# Reading a Binding Site: An Antibody Against a HicB Antitoxin

A histidine on a β-strand is the most distinctive feature of this site: it is aromatic, it is polar, and antibody loops can reach it from several sides. It belongs to a HicB family antitoxin from Verrucomicrobiota, and the chain shown may be one domain of a longer protein. HicB antitoxins neutralize partner toxins called HicA.

The binder is an antibody Fv, a heavy and a light variable domain. Nothing here was measured: the structures and the binding outcomes are all computed.

Target sequence: MTRKQIKAQAAHYAKFVEWSDEDQCFIGRCPEIMAGGVHGGDEARVYAELCQAVEEMVGLIHTDGHAMPDPLGKKDFSGKFVLRVEPAMHHRLAAKALAAGESLNSFCVKTLVKA

Starting antibody, the first reference: VH: EVQLQQSGAELVKPGASVKLSCTASGFSITSSDMHWVKQRPEQGLEWIGRIQSSDGLTKYDPKFQGKATITADTSSNTAYLQLSSLTSEDTAVYYCARLFGYPYWGQGTTLTVSS VL: DIVLTQSQKFMSTSVGDRVSVTCKASQNIDNFLAWYQQKPGQSPKALIYSASNRFSGVPDRFTGSGSGTDFTLTISNVQSEDLAEYFCQQFQSSPYTFGGGTKLEIK

A model of the two together, with the target as the first chain:
């Protein structure tokens, strides 16, 4: 793979950088393709190092001849899943949907969009 | 090819200090955290700490505060674990590892503390 | 500190069997858990990241499952080369602790 191909593939994986009170530093993570994290005191530098680490991981997987992990953004999602809630929460959601003049599904979708 | 080459076995007396080395090839230690792990029979694996050599940021398990010192020399691409005031409890195999992305472990260094 | 408990220290099995190794965290660690295999005389080898994803090159007979506090490594169709000790490790927060290990013996 070329460097451009590696960067393009690596860009598909979700990366995040968060402050850790326990470590007293920023931690960069990319759980779709790697374990652990990149640590540092500067958030922007941690993100840059995380990107480089994911690119290295892409290169290693390719060199080993193994399949590249599918990123979540490329997976086919049907839009259907099962959410299991406590019976009391189910009742409250149904009552709120009725009060709003909506189906339970429509009410839940509007609520989830605000997440 | 990524490789972590550790220094050879050590036989030392109680009260002494020792400095174990871990030289990386196939990647720069400035691009990743380097970790040290202790292994004793019956005690399993114990995480000692890590260093981000790009900024010198270290973190230790409180159990190893004052016992262990992790350093790095970026010009030789080598991480170090120094253990002070050695006792029989320090007799163990010590591993260096890169634990982000694809994990790589050194071959281990056996330390024996004996009078 | 997050404590990882592997309640089974020893397990004995036969080639072709299915075994499950458990790891329980003292608090929620989401899916920030890895599994390692350590064969006698060797350093640890990574098997699973993020609780359920196999590292490149790991045989399909190794599967990880679970989230939160309860995690399982399942080895189906056990092979003689699976004789090893199996450890979990968490990456939620430092210190990045390990489980106590489970030694798998093949009869």
């Amino acid at each position: 793979m070329t460097r451009k191909q590696i960067k393009a593939q690596a860009a598909h994986y979700a990366k995040f950088v968060e402050w850790s009170d326990e470590d007293q530093c920023f931690i960069g993570r990319c759980p779709e393709i790697m374990a652990g994290g990149v640590h540092g005191g500067d958030e922007a530098r941690v993100y840059a190092e995380l990107c480089q680490a994911v690119e290295e991981m892409v290169g290693l997987i390719h060199t080993d001849g193994h399949a590249m992990p599918d990123p979540l953004g490329k997976k086919d999602f049907s839009g259907k899943f099962v959410l299991r809630v406590e019976p009391a929460m189910h009742h409250r959601l149904a009552a709120k949907a009725l009060a709003a003049g909506e189906s339970l599904n429509s009410f839940c979708v509007k609520t989830l969009v605000k997440a | 090819e990524v490789q972590l080459q550790q220094s050879g076995a050590e036989l030392v007396k109680p009260g002494a200090s020792v400095k174990l080395s871990c030289t990386a090839s196939g990647f720069s230690i400035t691009s990743s955290d380097m970790h040290w792990v202790k292994q004793r029979p019956e005690q399993g694996l114990e995480w000692i700490g890590r260093i981000q050599s790009s900024d010198g940021l270290t973190k230790y398990d409180p159990k190893f505060q004052g016992k262990a010192t992790i350093t790095a020399d970026t010009s030789s691409n080598t991480a170090y674990l120094q253990l002070s005031s050695l006792t029989s409890e320090d007799t163990a195999v010590y591993y260096c590892a890169r634990l982000f992305g694809y994990p790589y472990w050194g071959q281990g260094t056996t330390l024996t503390v004996s009078s | 500190d997050i404590v990882l408990t592997q309640s089974q220290k020893f397990m004995s099995t036969s080639v072709g069997d299915r075994v499950s190794v458990t790891c329980k965290a003292s608090q929620n660690i989401d899916n920030f858990l890895a599994w390692y295999q350590q064969k006698p005389g060797q350093s640890p080898k990574a098997l699973i990241y993020s609780a359920s994803n196999r590292f490149s090159g790991v045989p399909d007979r190794f599967t990880g499952s679970g989230s939160g506090t309860d995690f399982t490594l399942t080895i189906s169709n056990v092979q003689s080369e699976d004789l090893a000790e199996y450890f979990c490790q968490q990456f939620q927060s430092s210190p990045y602790t390990f489980g106590g290990g489970t030694k798998l013996e093949i009869k």

Residues are numbered sequentially along each chain. The histidine is target H39. In the starting model, heavy D33 and R50 sit against it, while heavy F100 reaches the greasy patch around target M34 and A53. The light chain covers target R29 and the loop from P31 to A35. Each mutant below is compared with the reference, the best design so far. Try to answer before reading on.

## 1. Light Q92->Y

For the mutant with light Q92->Y, in the third light CDR, which way does predicted binding move?

Prediction: upward; binding improves, and this mutant becomes the reference. Residue 92 holds target R29 through its own backbone, before and after, so the new ring adds no clear contact of its own. Nearby, heavy K59 gains a salt bridge with target E22 and light Y49 gains a hydrogen bond to the backbone of I33, while light S93 and Y96 each lose a contact. These shifts are mixed and don't fully explain the gain.

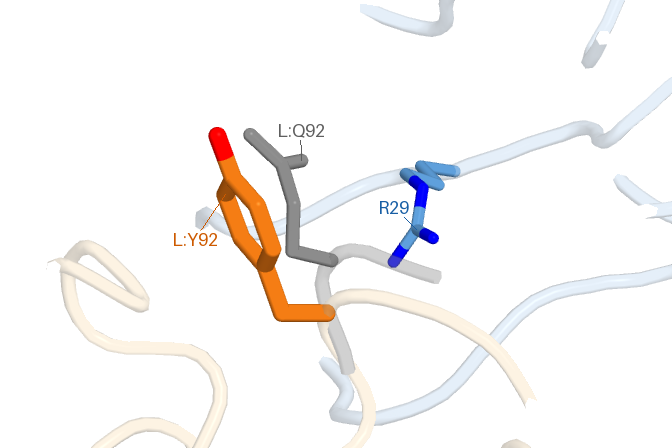
Light Q92->Y beside target R29, with the old side chain in gray, the new one in orange and the target in blue. Only one of the repeated predictions is pictured each time, with dashes for its possible hydrogen bonds; some don't hold up in repeat predictions, and the text doesn't count them.

## 2. Heavy Q52->K, heavy D55->E and light F55->Y

Is predicted binding enhanced by these three changes, all in second CDRs?

Prediction: yes, enhanced; all three changes are carried into the new reference. Heavy Q52 hydrogen-bonds to target E49, and K52 replaces that with a salt bridge while keeping its bond to the H39 backbone. Heavy E55 keeps the bond to the G41 backbone and also rests on G40. Light Y55 settles against M57, where F55 made only slight contact. Lysine's positive charge plausibly suits acidic E49, but the changes came together, so none can claim the credit.

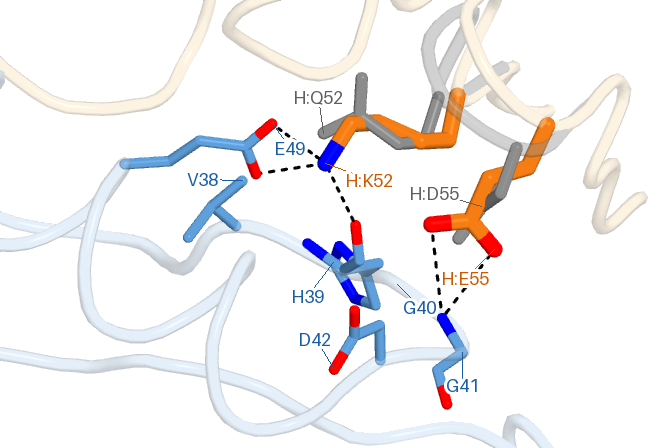
Heavy Q52->K and D55->E, with target V38, H39, G40, G41, D42 and E49.

## 3. Heavy Y102->G, light Y49->Q and light F91->L

Would this mutant, changed in the third heavy CDR, the light framework and the third light CDR, be expected to bind less well than the reference?

Prediction: yes, far less well, so the reference stands. Heavy Y102 lies against target M57 and L60; G102 has no lasting contact. Light Y49 leaves I33, M34 and A35, and Q49 lands on Q24 instead. Light L91 swaps a backbone bond to R29 for one to G41. The whole antibody shifts on the target. Removing two aromatic rings probably costs nonpolar contact, though the separate contributions can't be told apart.

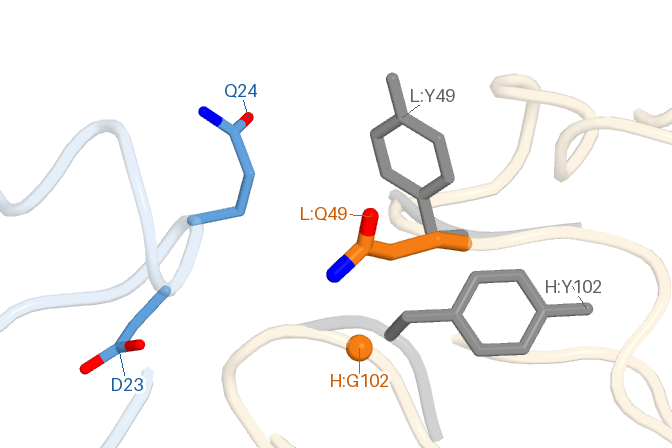
Light Y49->Q and heavy Y102->G, with the old binder laid onto the new pose, near target D23 and Q24.

## 4. Light S93->Y

Does light S93->Y, in the third light CDR, bring about stronger predicted binding than the reference has?

Prediction: no, binding weakens greatly, and the reference is kept. The new tyrosine does gain something: it lies against target E22, which S93 only grazes. The losses are elsewhere. Heavy K59 gives up its salt bridge with that same E22, heavy L57 leaves C25, and light F32 leaves P31. A likely reason is size, with the bulky ring disturbing neighbors that were already well placed.

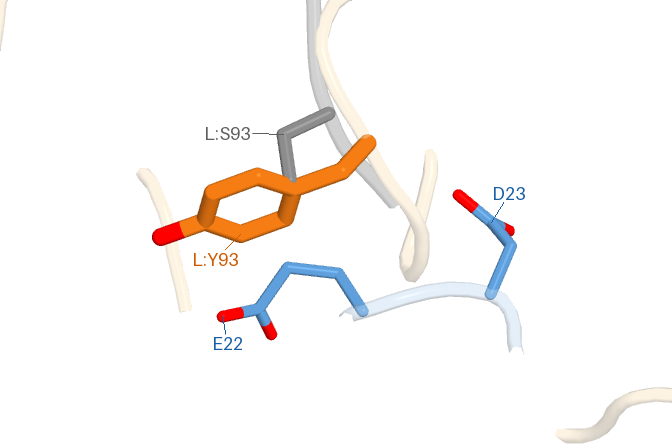
Light S93->Y, with target E22 and D23.

## 5. Light F32->E

Would light F32->E, in the first light CDR, improve our predicted hit against the target?

Prediction: no, it's a setback, and the reference stays. F32 lies over target R29 and P31. E32 forms a salt bridge with R29, an apparently sensible pairing of opposite charges, but no longer covers P31. The inference is that the new charge pair doesn't repay the loss of a broad aromatic surface.

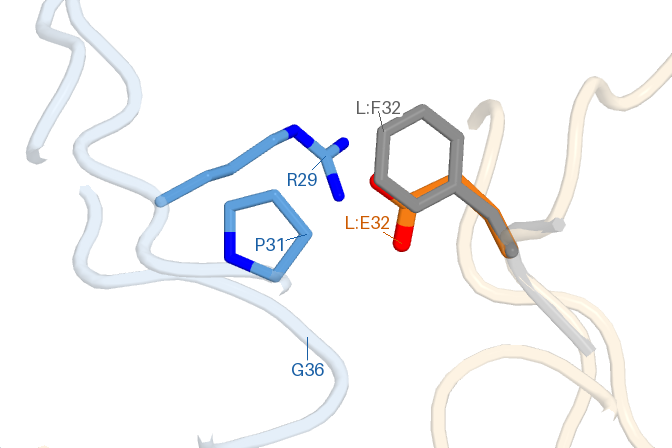
Light F32->E, with target R29, P31 and G36.

## 6. Heavy R50->D

What happens to predicted binding if we go with heavy R50->D, in the second heavy CDR?

Prediction: it gets much weaker, so R50 remains in the reference. R50 pairs with target D23 and lies against H39; D50 keeps neither contact. Neighbors suffer too: heavy D33 loses its bond to the H39 backbone, L57 leaves C25, and K59 loses its bond to the E22 backbone. Placing a negative side chain near acidic D23 probably causes repulsion where there was attraction.

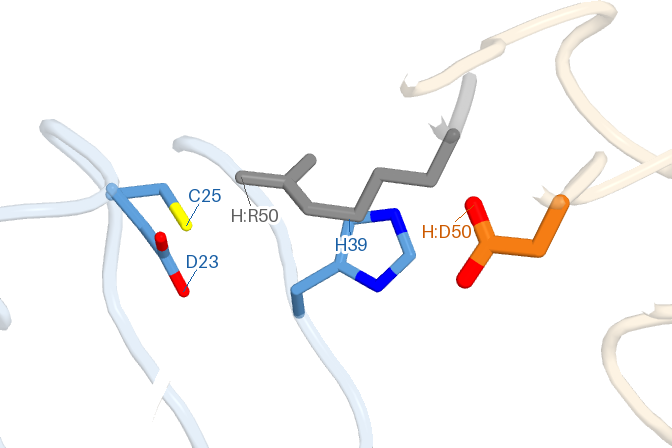
Heavy R50->D, with target D23, C25 and H39.

## 7. Heavy D33->E, light Y55->F and light F91->L

With these changes in the first heavy, second light and third light CDRs, which way does predicted binding move?

Prediction: no clear direction; binding is about the same, and the reference is retained. Heavy E33 keeps D33's hydrogen bonds to H39 and its backbone, and also touches V38. Light F55 moves from M57 to A35. Light L91 keeps its backbone bond to R29 but loses contact with A35. Keeping the acid at heavy 33 may help preserve the H39 contacts, although a combined result could hide opposing effects.

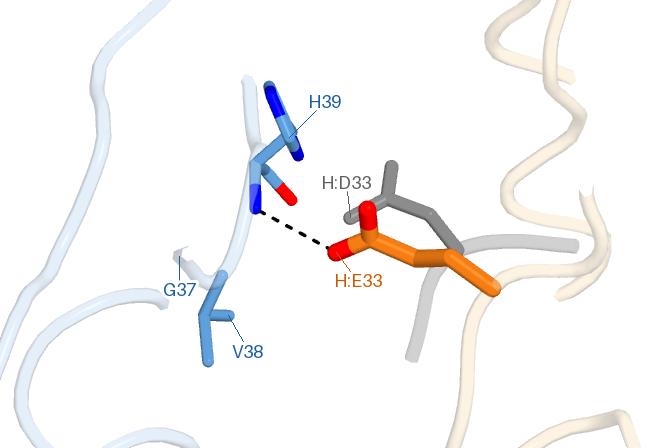
Heavy D33->E, with target G37, V38 and H39.

## 8. Heavy G101->R

Is predicted binding enhanced by heavy G101->R, in the third heavy CDR?

Prediction: no, it is greatly diminished, and glycine stays in the reference. G101 only brushes target M34, A35 and M57, so little contact is there to lose. The model can't place R101 reliably, which means no new contact can be read from it. Most likely, a long, charged side chain fits poorly in a tight spot lined by nonpolar residues.

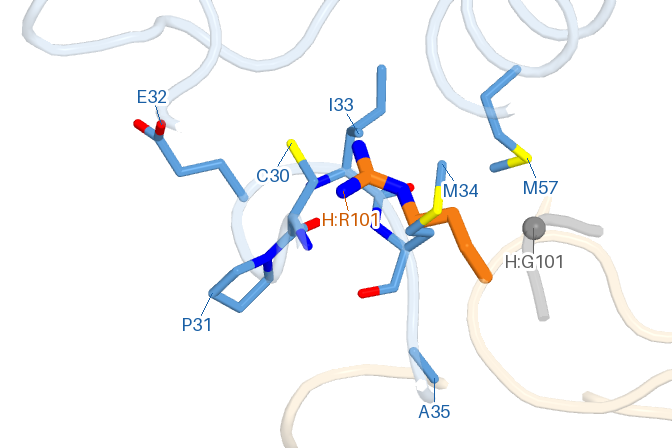
Heavy G101->R laid onto the earlier design's pose, with target C30, P31, E32, I33, M34, A35 and M57.

## 9. Light F32->N

Would light F32->N, a second change at this position in the first light CDR, be expected to bind less well than the reference?

Prediction: yes, less well; F32 is kept. The small, polar N32 only grazes target R29 and leaves P31. Light Y96 gains a hydrogen bond to D23, and the backbone of light G57 trades H66 for D64, yet the overall result is still a loss. Like glutamate before it, asparagine lacks the ring that covers both R29 and P31, which is the likeliest common reason.

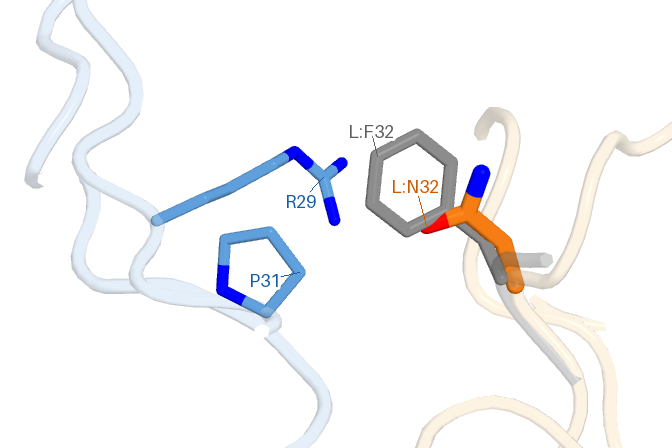
Light F32->N, with target R29 and P31.

## 10. Light Y96->T

Does light Y96->T, in the third light CDR, bring about stronger predicted binding than the reference has?

Prediction: no; binding roughly matches the reference, which is left unchanged. This may surprise, because Y96 hydrogen-bonds to target H39 and lies against it, while T96 has no lasting contact. Light F32 also loses its contact with R29, and light G57 again trades H66 for D64. The contacts don't explain why so little changes; perhaps H39 is held well enough by the heavy chain.

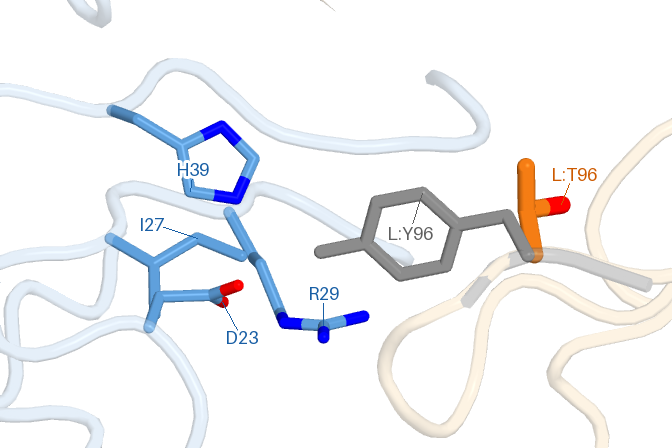
Light Y96->T, with target D23, I27, R29 and H39.

## 11. Heavy D33->S, heavy R50->K and light Y49->F

Would this mutant, changed in the first two heavy CDRs and the light framework, improve our predicted hit?

Prediction: no, it's a large setback, and the reference stands. Heavy S33 loses all of D33's contacts with H39. Heavy K50 stays on H39 but no longer reaches D23. Light F49 keeps its ring against I33, M34 and A35 but, without the hydroxyl, loses the hydrogen bonds to the loop's backbone. Lost polar contacts are a reasonable explanation, but the blame can't be divided among the three.

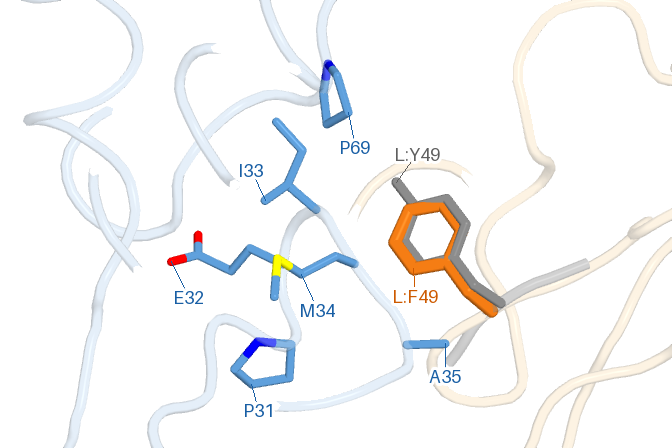
Light Y49->F, with target P31, E32, I33, M34, A35 and P69.

## 12. Light Y92->R and light Y96->F

What happens to predicted binding if we go with both changes in the third light CDR?

Prediction: it gets much weaker, so both tyrosines stay. R92 keeps the backbone bond to target R29, but now two positive charges sit close together. F96 still lies against H39 without the hydrogen bond. Heavy K59 also loses its salt bridge with E22. Charge repulsion at R29 is a plausible cause, especially as losing Y96's contacts altogether made little difference earlier, but this pair doesn't prove it.

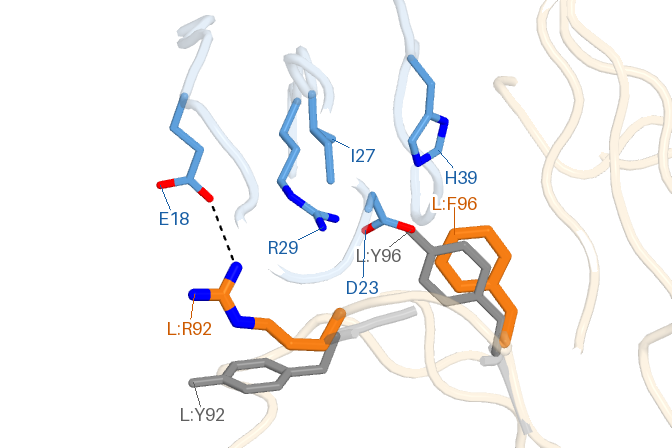
Light Y96->F and Y92->R, with target E18, D23, I27, R29 and H39.

## 13. Heavy D33->S, heavy L99->T and light Y49->L

With these changes in the first and third heavy CDRs and the light framework, which way does predicted binding move?

Prediction: sharply downward, and the reference is unchanged. Heavy S33 only grazes H39. Heavy L99 and T99 both make slight contact at best. Light L49 loses the backbone bonds and most of its hold on the I33 to A35 loop. Heavy F100 also leaves M34 and L50. Serine's short side chain and leucine's lack of a hydroxyl both fit the losses, but neither change is isolated.

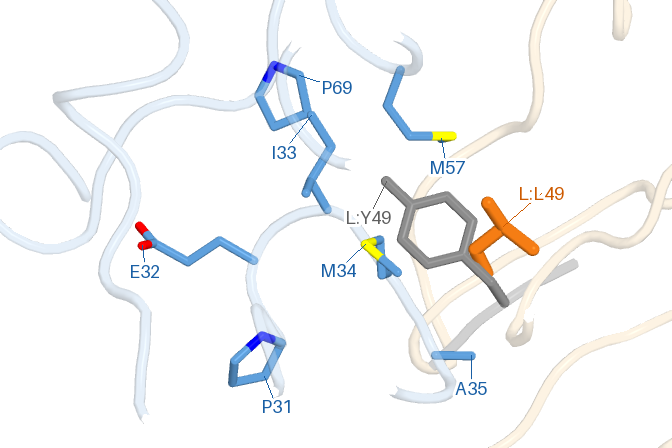
Light Y49->L, with target P31, E32, I33, M34, A35, M57 and P69.

## 14. Heavy K52->Q and light F91->L

Is predicted binding enhanced by this pair, in the second heavy and third light CDRs?

Prediction: no, it is diminished, and K52 and F91 remain. Heavy Q52 only grazes H39 and E49, where K52 holds the H39 backbone and a salt bridge. Light L91 keeps F91's contacts with R29, A35 and G36. The visible loss is therefore on the heavy side, where an uncharged side chain can't form the salt bridge, though leucine's share isn't excluded.

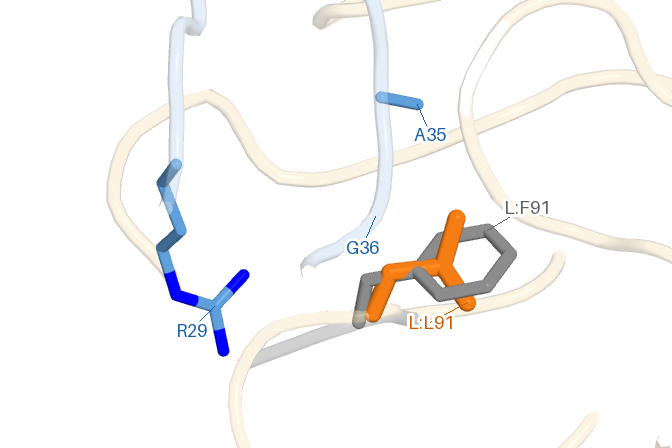
Light F91->L, with target R29, A35 and G36.

## 15. Heavy R50->Y and heavy Y102->Q

Would this mutant, changed in the second and third heavy CDRs, be expected to bind less well than the reference?

Prediction: no, it would bind better, and both changes enter the reference. Y50 trades the salt bridge with D23 for a hydrogen bond and still lies against H39, which heavy L57 now touches too. Q102 keeps L60 but gives up M57, and heavy R98 loses its salt bridge with E56. Tyrosine probably suits a spot between an acid and an aromatic residue, but the pair shares the credit.

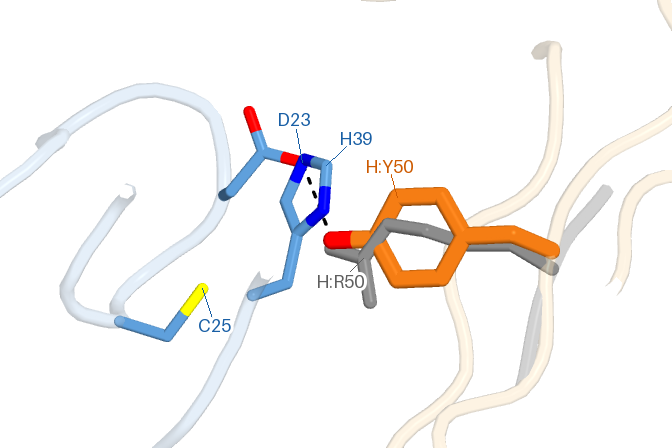
Heavy R50->Y, with target D23, C25 and H39.

## 16. Heavy Y50->A and light S56->V

Does this pair, in the second heavy and second light CDRs, bring about stronger predicted binding than the reference has?

Prediction: no, binding weakens greatly, and the reference stays as it is. Y50 holds D23 and H39, while S56 hydrogen-bonds to D64 and H66. The model places neither A50 nor V56 reliably. Neither replacement has a side chain that can hydrogen-bond, which fits the loss, but the two effects can't be separated.

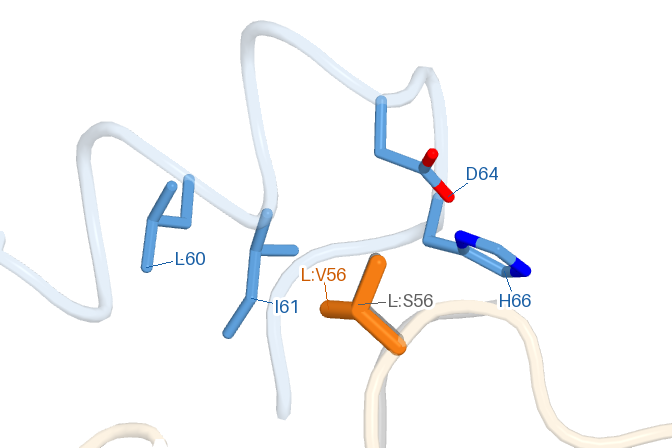
Light S56->V, with target L60, I61, D64 and H66.

## What this target wants from a binder

The best design is the mutant from question 15, which also carries the changes from questions 1 and 2. It is predicted to bind far better than the starting antibody.

Final sequence: VH: EVQLQQSGAELVKPGASVKLSCTASGFSITSSDMHWVKQRPEQGLEWIGYIKSSEGLTKYDPKFQGKATITADTSSNTAYLQLSSLTSEDTAVYYCARLFGQPYWGQGTTLTVSS VL: DIVLTQSQKFMSTSVGDRVSVTCKASQNIDNFLAWYQQKPGQSPKALIYSASNRYSGVPDRFTGSGSGTDFTLTISNVQSEDLAEYFCQQFYSSPYTFGGGTKLEIK

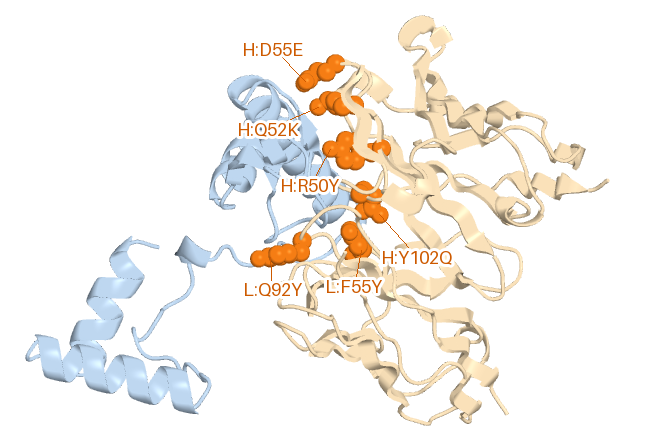
The whole final complex, with the target in pale blue, the binder in pale orange and the side chains that differ from the start as orange spheres.

Around target H39, the predictions favor an acid at heavy 33 and tyrosine at heavy 50, which also reaches D23. Aspartate at 50 fails on its own; lysine and alanine there, like serine at 33, appear only in losing combinations. Lysine at heavy 52 suits acidic E49.

On the light chain, the clearest lesson is an aromatic ring at 32, over R29 and P31, since both polar replacements lose on their own. Tyrosine at 49 looks valuable for its ring and hydroxyl together, though its replacements were never tested alone. Tyrosine at 92 helps, while a positive charge there, near R29, looks risky. Serine at 56 offers polar contact with D64 and H66, but its value isn't isolated.

Heavy F100 fills the nonpolar patch of M34, V38, L50 and A53, and was never changed. Heavy 102 accepts glutamine in the best design. Light 96 tolerates threonine, and leucine at light 91 remains unresolved.

Above all, the predictions favor avoiding bulk where the fit is close: keep glycine at heavy 101 and serine at light 93. A new contact, even a salt bridge, is no guarantee of a better design if it costs the contacts around it.